# Substitutions in a minibinder against a phage gp6-like head-tail connector protein

The starting design was a helical minibinder of 93 residues, modelled against a phage gp6-like head-tail connector protein from Sphingobacteriaceae.

Starting binder: GRRVFDPKQRRKIIKALQPIVLLGDGDLSDEEKENIVDFVVENADDIIEFIENHLKLSDEEKEAFIDVVETIVEEGDVPDSVIEAMRELRRRR

Target: MTTKEILKLYKIEMIIEQVNGYKIKNFIGGGDMEPFFSLAYATADTVDEDVIPAIQHFLNGNIPPIDPDLGGIGALATIYSDAVRFHNPYNGEIEQTIPLEHFKIIALAWRDFLLH

Predicted structure:
Amino acid sequence: MTTKEILKLYKIEMIIEQVNGYKIKNFIGGGDMEPFFSLAYATADTVDEDVIPAIQHFLNGNIPPIDPDLGGIGALATIYSDAVRFHNPYNGEIEQTIPLEHFKIIALAWRDFLLH
Amino acid sequence: GRRVFDPKQRRKIIKALQPIVLLGDGDLSDEEKENIVDFVVENADDIIEFIENHLKLSDEEKEAFIDVVETIVEEGDVPDSVIEAMRELRRRR
């Protein structure tokens, strides 16, 4: 699938908005991916330093010592070799599962958007 | 029970919080920081309410984020300690 097809599948939009005179780049849609990218990984550097290497580590079939948990402000995700899973912090239930190949494409699209 | 976030409320608050989260980036101009300070001072109670009740953070992370907001309000500025605190919050995972 192309990047455009994957963004459409998850109903994701990447836009520039004005907030009180301040321009922000925002990630809209995608369920828990919205706060994950808009808050925890809102700059290209954080995506490149933390998100992409974690995805690639697991896609390569490597078994950590890398921490599989991502997020912080806004969303909690755990990376597995097949998928990223977003969890409800109060009961541990999985709220969303995204194939790791799709998540990589989305993360790269967001990083590229942030660089422009 | 299960916490449910209204998507419209979540988007509104993400737009309010994103400038604060970006403080840790270090690329913000003096004018951008001044606009963030003005926004935080004007909206502090709503921002703190959202941090306490609408973010998926540990109690320790919530306390640290609220301390950032309160410091900005009290100082009327963005001191280096706030910038470092926001960098640490973004890297805690």
């Amino acid at each position: 699938m192309t990047t455009k097809e994957i963004l459409k599948l998850y109903k994701i939009e990447m836009i520039i908005e004005q907030v009180n005179g301040y321009k922000i780049k925002n990630f809209i849609g995608g369920g828990d991916m919205e706060p994950f990218f808009s808050l925890a990984y809102a700059t290209a550097d954080t995506v490149d330093e933390d998100v992409i290497p974690a995805i690639q580590h697991f896609l390569n079939g490597n078994i950590p010592p890398i921490d599989p948990d991502l997020g912080g402000i806004g969303a909690l995700a755990t990376i597995y070799s097949d998928a990223v899973r977003f969890h409800n912090p109060y009961n541990g239930e999985i709220e969303q599962t995204i194939p790791l190949e799709h998540f990589k494409i989305i993360a790269l699209a967001w990083r590229d958007f942030l660089l422009h | 029970g299960r916490r449910v976030f209204d998507p419209k409320q979540r988007r509104k608050i993400i737009k309010a919080l994103q400038p604060i989260v970006l403080l840790g980036d270090g690329d913000l101009s003096d004018e951008e920081k001044e606009n963030i300070v003005d926004f935080v001072v004007e909206n502090a109670d709503d921002i703190i309410e959202f941090i306490e009740n609408h973010l998926k953070l540990s109690d320790e992370e919530k306390e640290a984020f609220i301390d950032v907001v309160e410091t900005i309000v009290e100082e009327g500025d963005v001191p280096d300690s706030v910038i470092e605190a926001m960098r640490e919050l973004r890297r805690r995972r």

The binder's first helix lay across the target's strand residues V19, Y22 and I24, while binder L57, F65 and L89 gathered around target I73. Salt bridges tied binder R10, K15 and K56 to acidic target residues.

All structures and binding effects here are predictions, and none of these binders was made or tested. Substitutions were always in the binder, and each trial was compared with the parent, the best design up to that point.

## The first helix and the target's strands

Trial 1 changed Q to Y at position 18 and K to L at 56. Q18 had hydrogen-bonded to the backbone of target K25 and S38, and K56 had paired with target D32 and E95. Computed binding went down, and no reliable pose emerged. Losing either set of polar contacts could have been responsible.

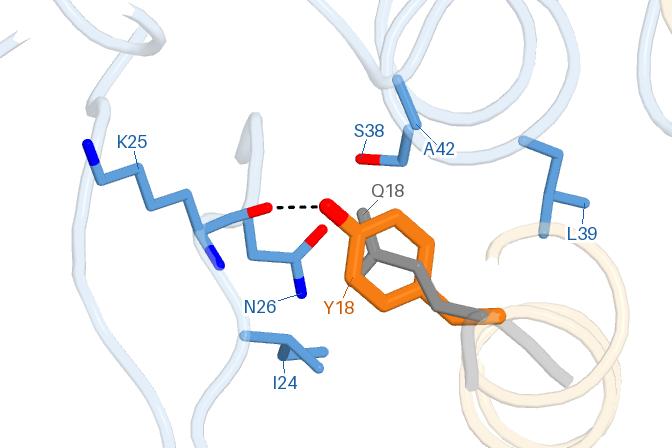
Q to Y at position 18 near target I24, K25 and S38, with the old side chain gray, the new one orange and the target blue. Each close-up shows one of several predicted models, with close polar atoms joined by dashes; the discussion ignores those that don't recur across predictions.

Trial 2 changed P to W at position 19, where proline rested against target Y22. The variant was predicted to bind worse and could not be placed with confidence. The indole may have been too large for that space.

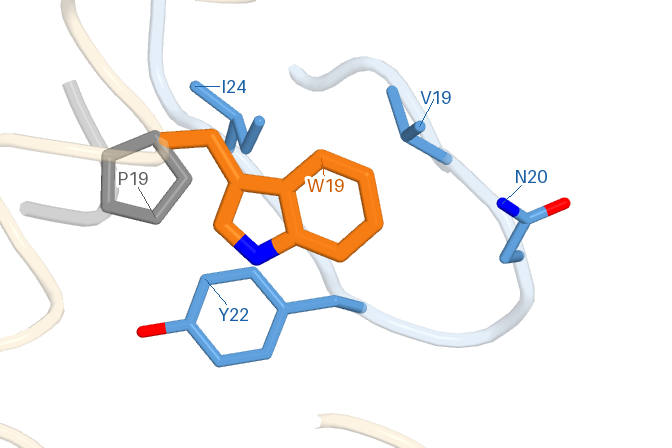
P to W at position 19, with target V19, Y22 and I24.

Trial 3 combined L to Y at position 22 with N to Q at 35. The leucine had contacted target Y22, while N35 only grazed target N20 and G21. The calculation disfavored the pair, leaving the pose uncertain. Crowding by the new ring was one possible cause.

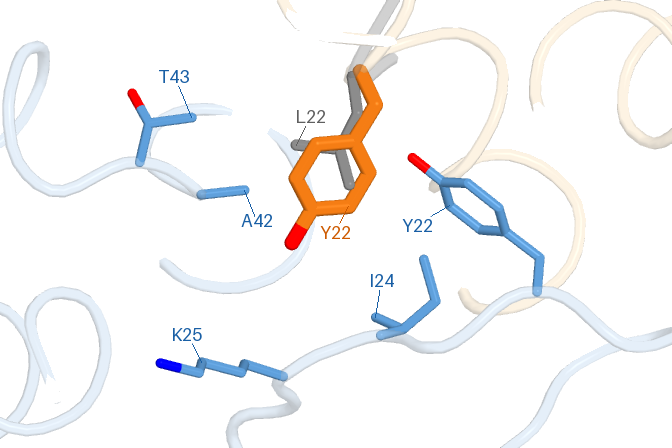
L to Y at position 22, with target Y22, A42 and T43.

Trial 4 changed I to P at position 13, L to I at 22, F to I at 39 and F to Y at 65. I13 had no lasting target contact; the others touched target Y22, N20 and I73, respectively. This design was expected to be a stronger binder and became the parent. Binder I22 now met target A42 and T43, I39 met V19 and Y22, and Y65 stayed on I73. Binder L17, L55 and R90 gained contacts, although K56 lost its bridge to target D32. Better nonpolar packing was a plausible reason, but no single substitution could be credited.

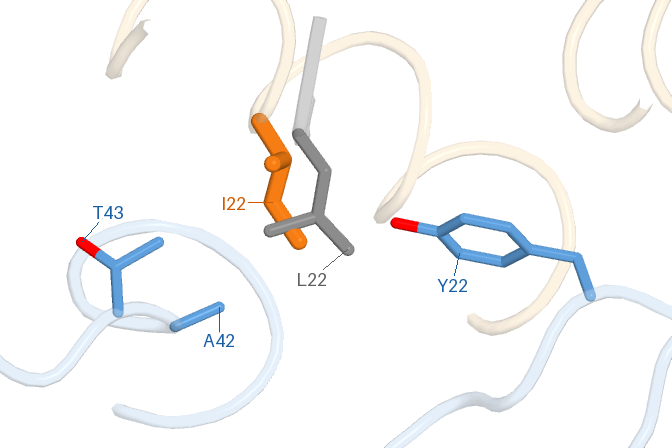
L to I at position 22, with target Y22, A42 and T43.

## The binder's loops and the target's P89 region

Trial 5 changed E to Q at position 42 and R to F at 93. E42 had hydrogen-bonded to target N20, and R93 brushed target G71. Computed binding fell, with no dependable pose. Each substitution removed a charge, and either could have mattered.

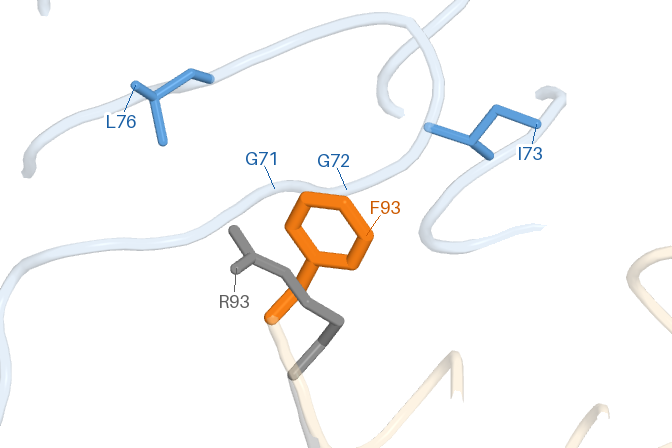
R to F at position 93, with target G71, G72 and I73.

Trial 6 changed K to P at position 56, where the lysine now lay against target L76 and P89. The calculation favored proline, and it was kept. It retained those neighbors and added target G74 and A75, while binder F5 reached target E34. With the salt bridges already gone, a compact ring that stiffened the loop probably suited this nonpolar patch better.

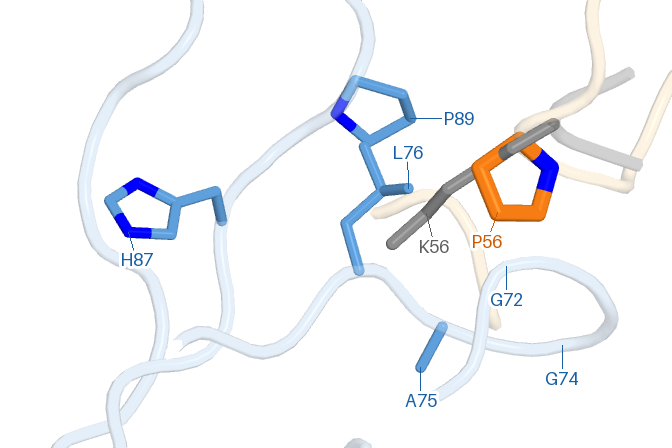
K to P at position 56, with target G74, A75, L76 and P89.

Trial 7 changed R to K at position 11 and I to L at 47. R11 had touched target I28 and paired with E34, whereas I47 had no persistent target contact. The variant was predicted to bind better and replaced the parent. Neither new residue held a contact, but the pose shifted: binder R10 bridged to target D32 and E95, and P13 met target L39, while F5 and I14 left target P35. The benefit may have come from this repositioning.

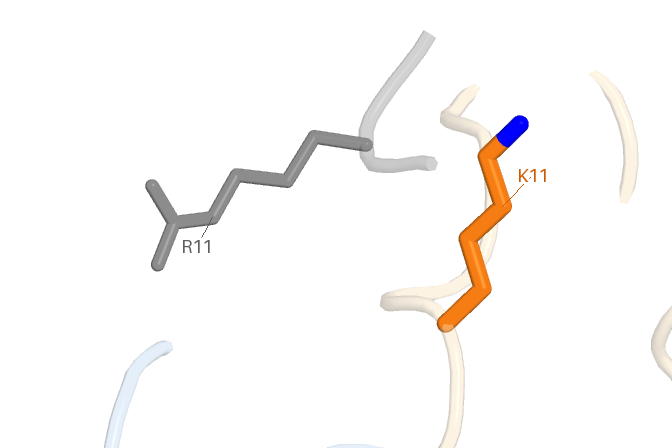
R to K at position 11, with the old binder overlaid on the new pose.

## The N-terminal loop and the target's acidic patch

Trial 8 changed R to H at position 10, K to R at 15, L to I at 17 and Q to D at 18. R10 had paired with target D32 and E95, K15 with E17, L17 had touched L39, and Q18 had bonded to the target backbone. Computed binding dropped sharply, and no trustworthy pose remained. Histidine is short and mostly neutral, and aspartate cannot donate glutamine's hydrogen bonds, so several losses may have added up.

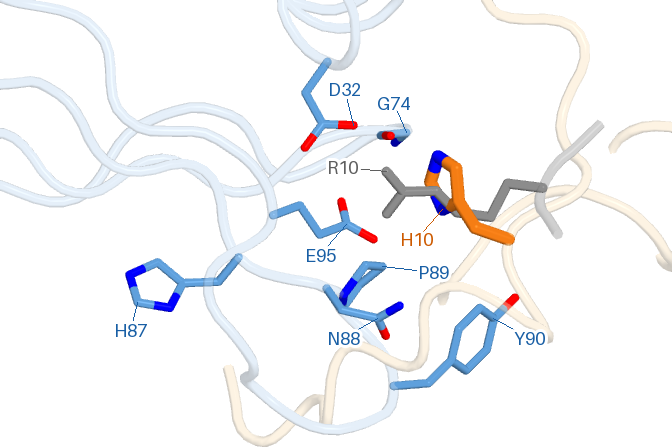
R to H at position 10, overlaid on the parent's pose near target D32, Y90 and E95.

Trial 9 changed R to Q at position 10, I to L at 14, N to E at 35 and I to L at 83. R10 held its salt bridges and N35 lay on target Y22; neither isoleucine steadily touched the target. The result was expected to be a much weaker binder, with an unresolved pose. Losing the charge at 10 was a reasonable suspect, though it was not isolated.

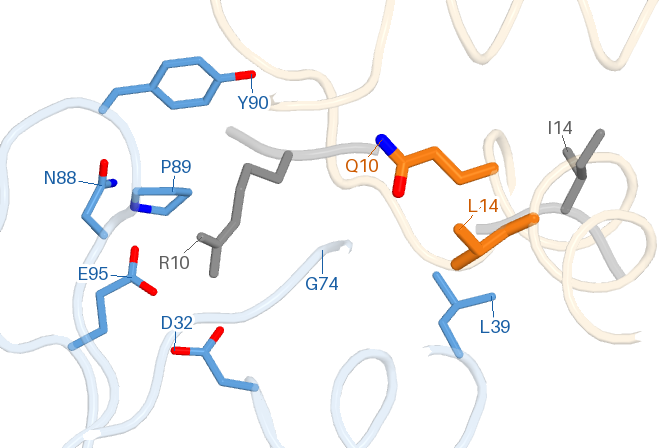
R to Q at position 10 and I to L at 14, overlaid on the parent's pose near target D32, L39 and E95.

Trial 10 paired F to R at position 5 with I to L at 83. F5 had leaned on target Y90, and I83 had no stable target contact. Computed binding went up, and both substitutions were carried forward. Neither new side chain engaged the target, but binder V4 and P7 now packed against Y90. The loop may have settled better without the phenyl ring, although the contacts did not separate the two effects.

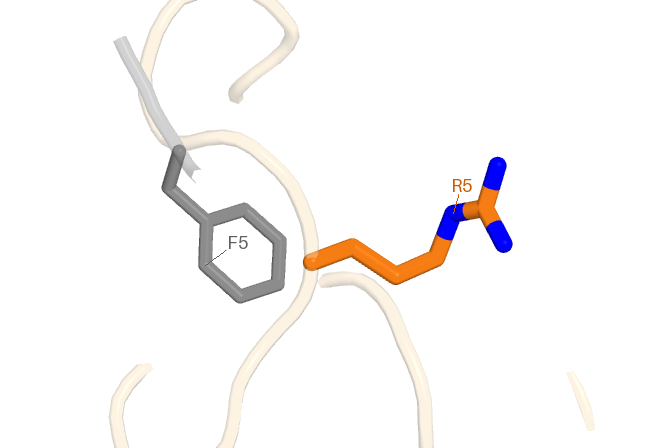
F to R at position 5, with the old binder overlaid on the new pose.

## The target's helical face and its borders

Trial 11 changed D to N at position 25, which sat against target T43 and T46. Despite the similar shape, the variant was predicted to bind far worse and had no convincing pose. The carboxylate seemed to matter, but the contacts did not show why.

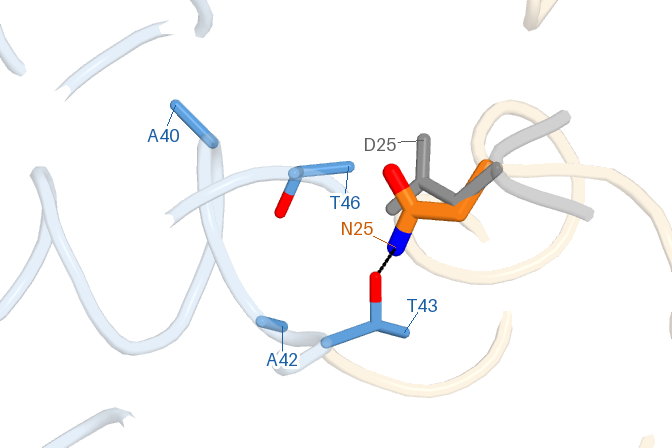
D to N at position 25, with target A42, T43 and T46.

Trial 12 changed P to W at position 13, L to Y at 17, P to A at 56 and R to H at 90. P13 and L17 had shared target L39, P56 touched G74, P89 and Y90, and R90 paired with E49 and D50. The calculation strongly disfavored the set and gave no firm placement. Crowding around L39, a looser loop or lost charge pairing could each have contributed.

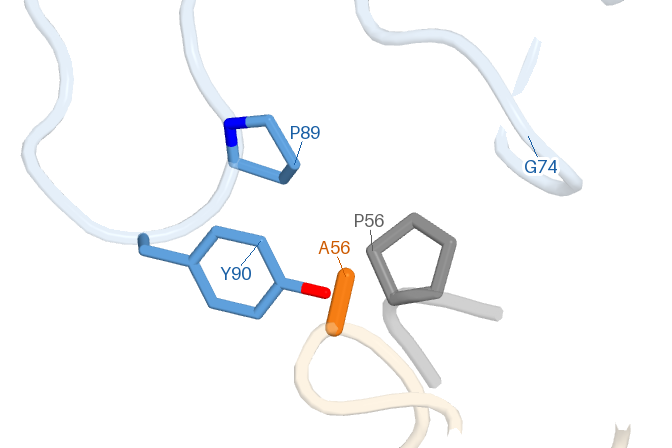
P to A at position 56, overlaid on the parent's pose near target G74, P89 and Y90.

Trial 13 changed P to F at position 7, R to V at 10, L to P at 17 and N to E at 35. P7 and R10 had flanked target Y90, with R10 also bridging D32 and E95; L17 met target L39, and N35 met Y22. Computed binding fell steeply, and the pose was unreliable. Valine could not form salt bridges, and proline may have distorted the first helix.

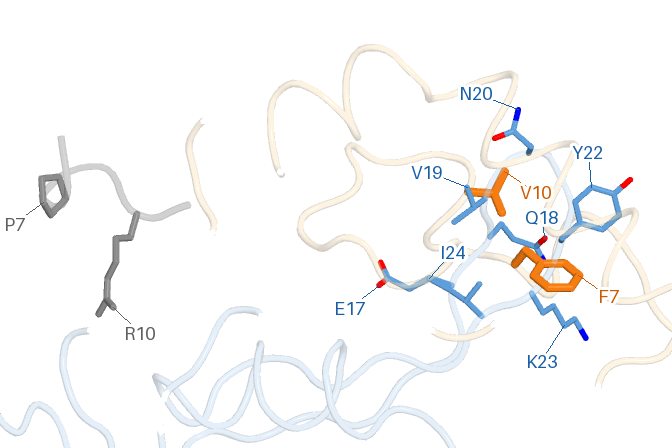
R to V at position 10 and P to F at 7, overlaid on the parent's pose, with target E17, V19, Y22 and I24 drawn.

Trial 14 changed D to L at position 25 and R to Y at 93. D25 had contacted target T43 and T46, and R93 now hydrogen-bonded to the backbone of target A40. This variant was expected to be a far weaker binder and lacked a credible pose. That fit a need for aspartate at 25, though the tyrosine may have contributed.

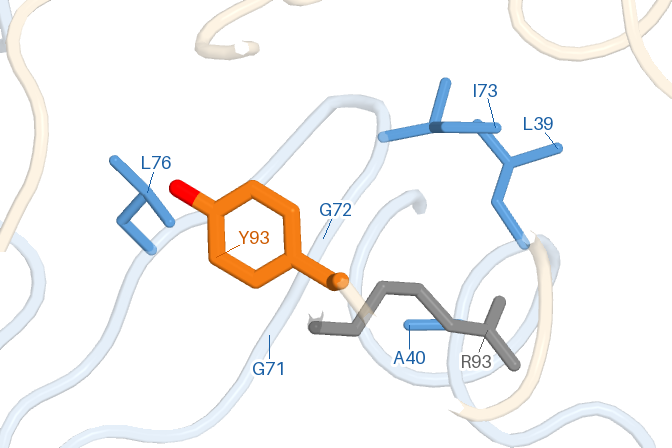
R to Y at position 93, with target L39, A40 and I73.

## Around target I73 and V19

Trial 15 changed A to S at position 16 and L to F at 55. A16 had skimmed target V19, while L55 packed against target I73. The pair was predicted to bind much worse, with no clear placement. Phenylalanine may have overfilled the cluster around I73, or serine may have weakened the helix.

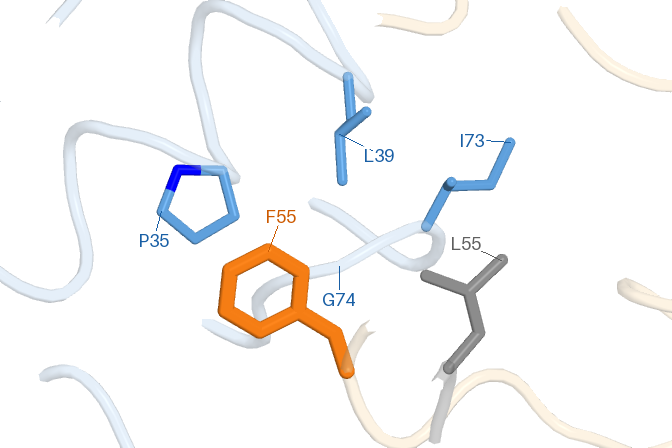
L to F at position 55, with target P35, L39 and I73.

Trial 16 changed K to H at position 12 and I to Y at 39. K12 had touched target E34, and I39 lay on target V19 and Y22. Computed binding went down substantially. In a shifted pose, H12 had no steady partner, Y39 traded target Y22 for N20, and binder V4, P7 and R10 all left target Y90. New packing by binder I14 and P19 apparently did not compensate.

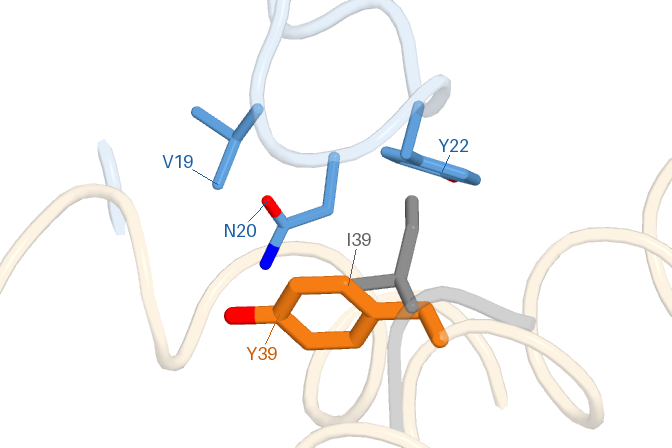
I to Y at position 39, with target V19, N20 and Y22.

## The whole interface

The best design came from trial 10. It was predicted to bind far better than the start, with a confidently modelled interface.

Final binder: GRRVRDPKQRKKPIKALQPIVILGDGDLSDEEKENIVDIVVENADDLIEFIENHLPLSDEEKEAYIDVVETIVEEGDVPDSVLEAMRELRRRR

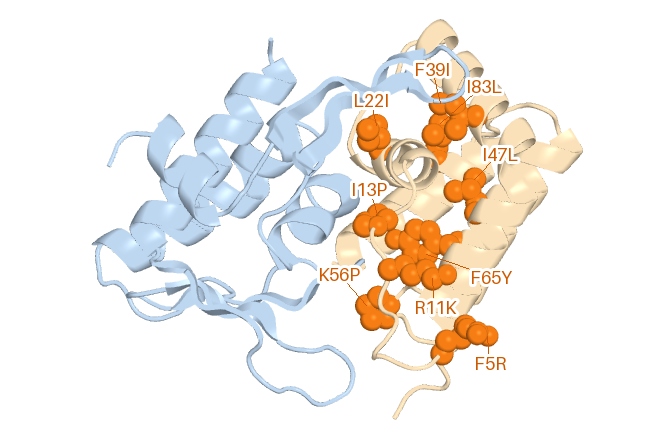
The final complex, with the target pale blue, the binder pale orange and side chains that differ from the start as orange spheres.

The predictions favored compact nonpolar side chains on the target's exposed hydrophobic spots: binder P13 and L17 on target L39, I39 on V19 and Y22, and V4 and P7 on Y90. Binder L55, L57 and Y65 surrounded target I73, and I22 met T43. Proline at 56, beside target P89, was the only favored substitution tested alone.

The favored design also set positive side chains against the target's acids: R10 at D32 and E95, K15 at E17, and R90 at E49 and D50. Binder Q18 and R93 hydrogen-bonded to the target backbone, and D38 and N43 to target Y22 and N20.

The clearest things to avoid in the calculations were tryptophan at binder position 19 and neutralizing D25, even with asparagine. Replacing R10, Q18 or R93, or placing aromatics at 17, 22, 39 or 55, was also disfavored, but only in combinations, so those warnings are less certain.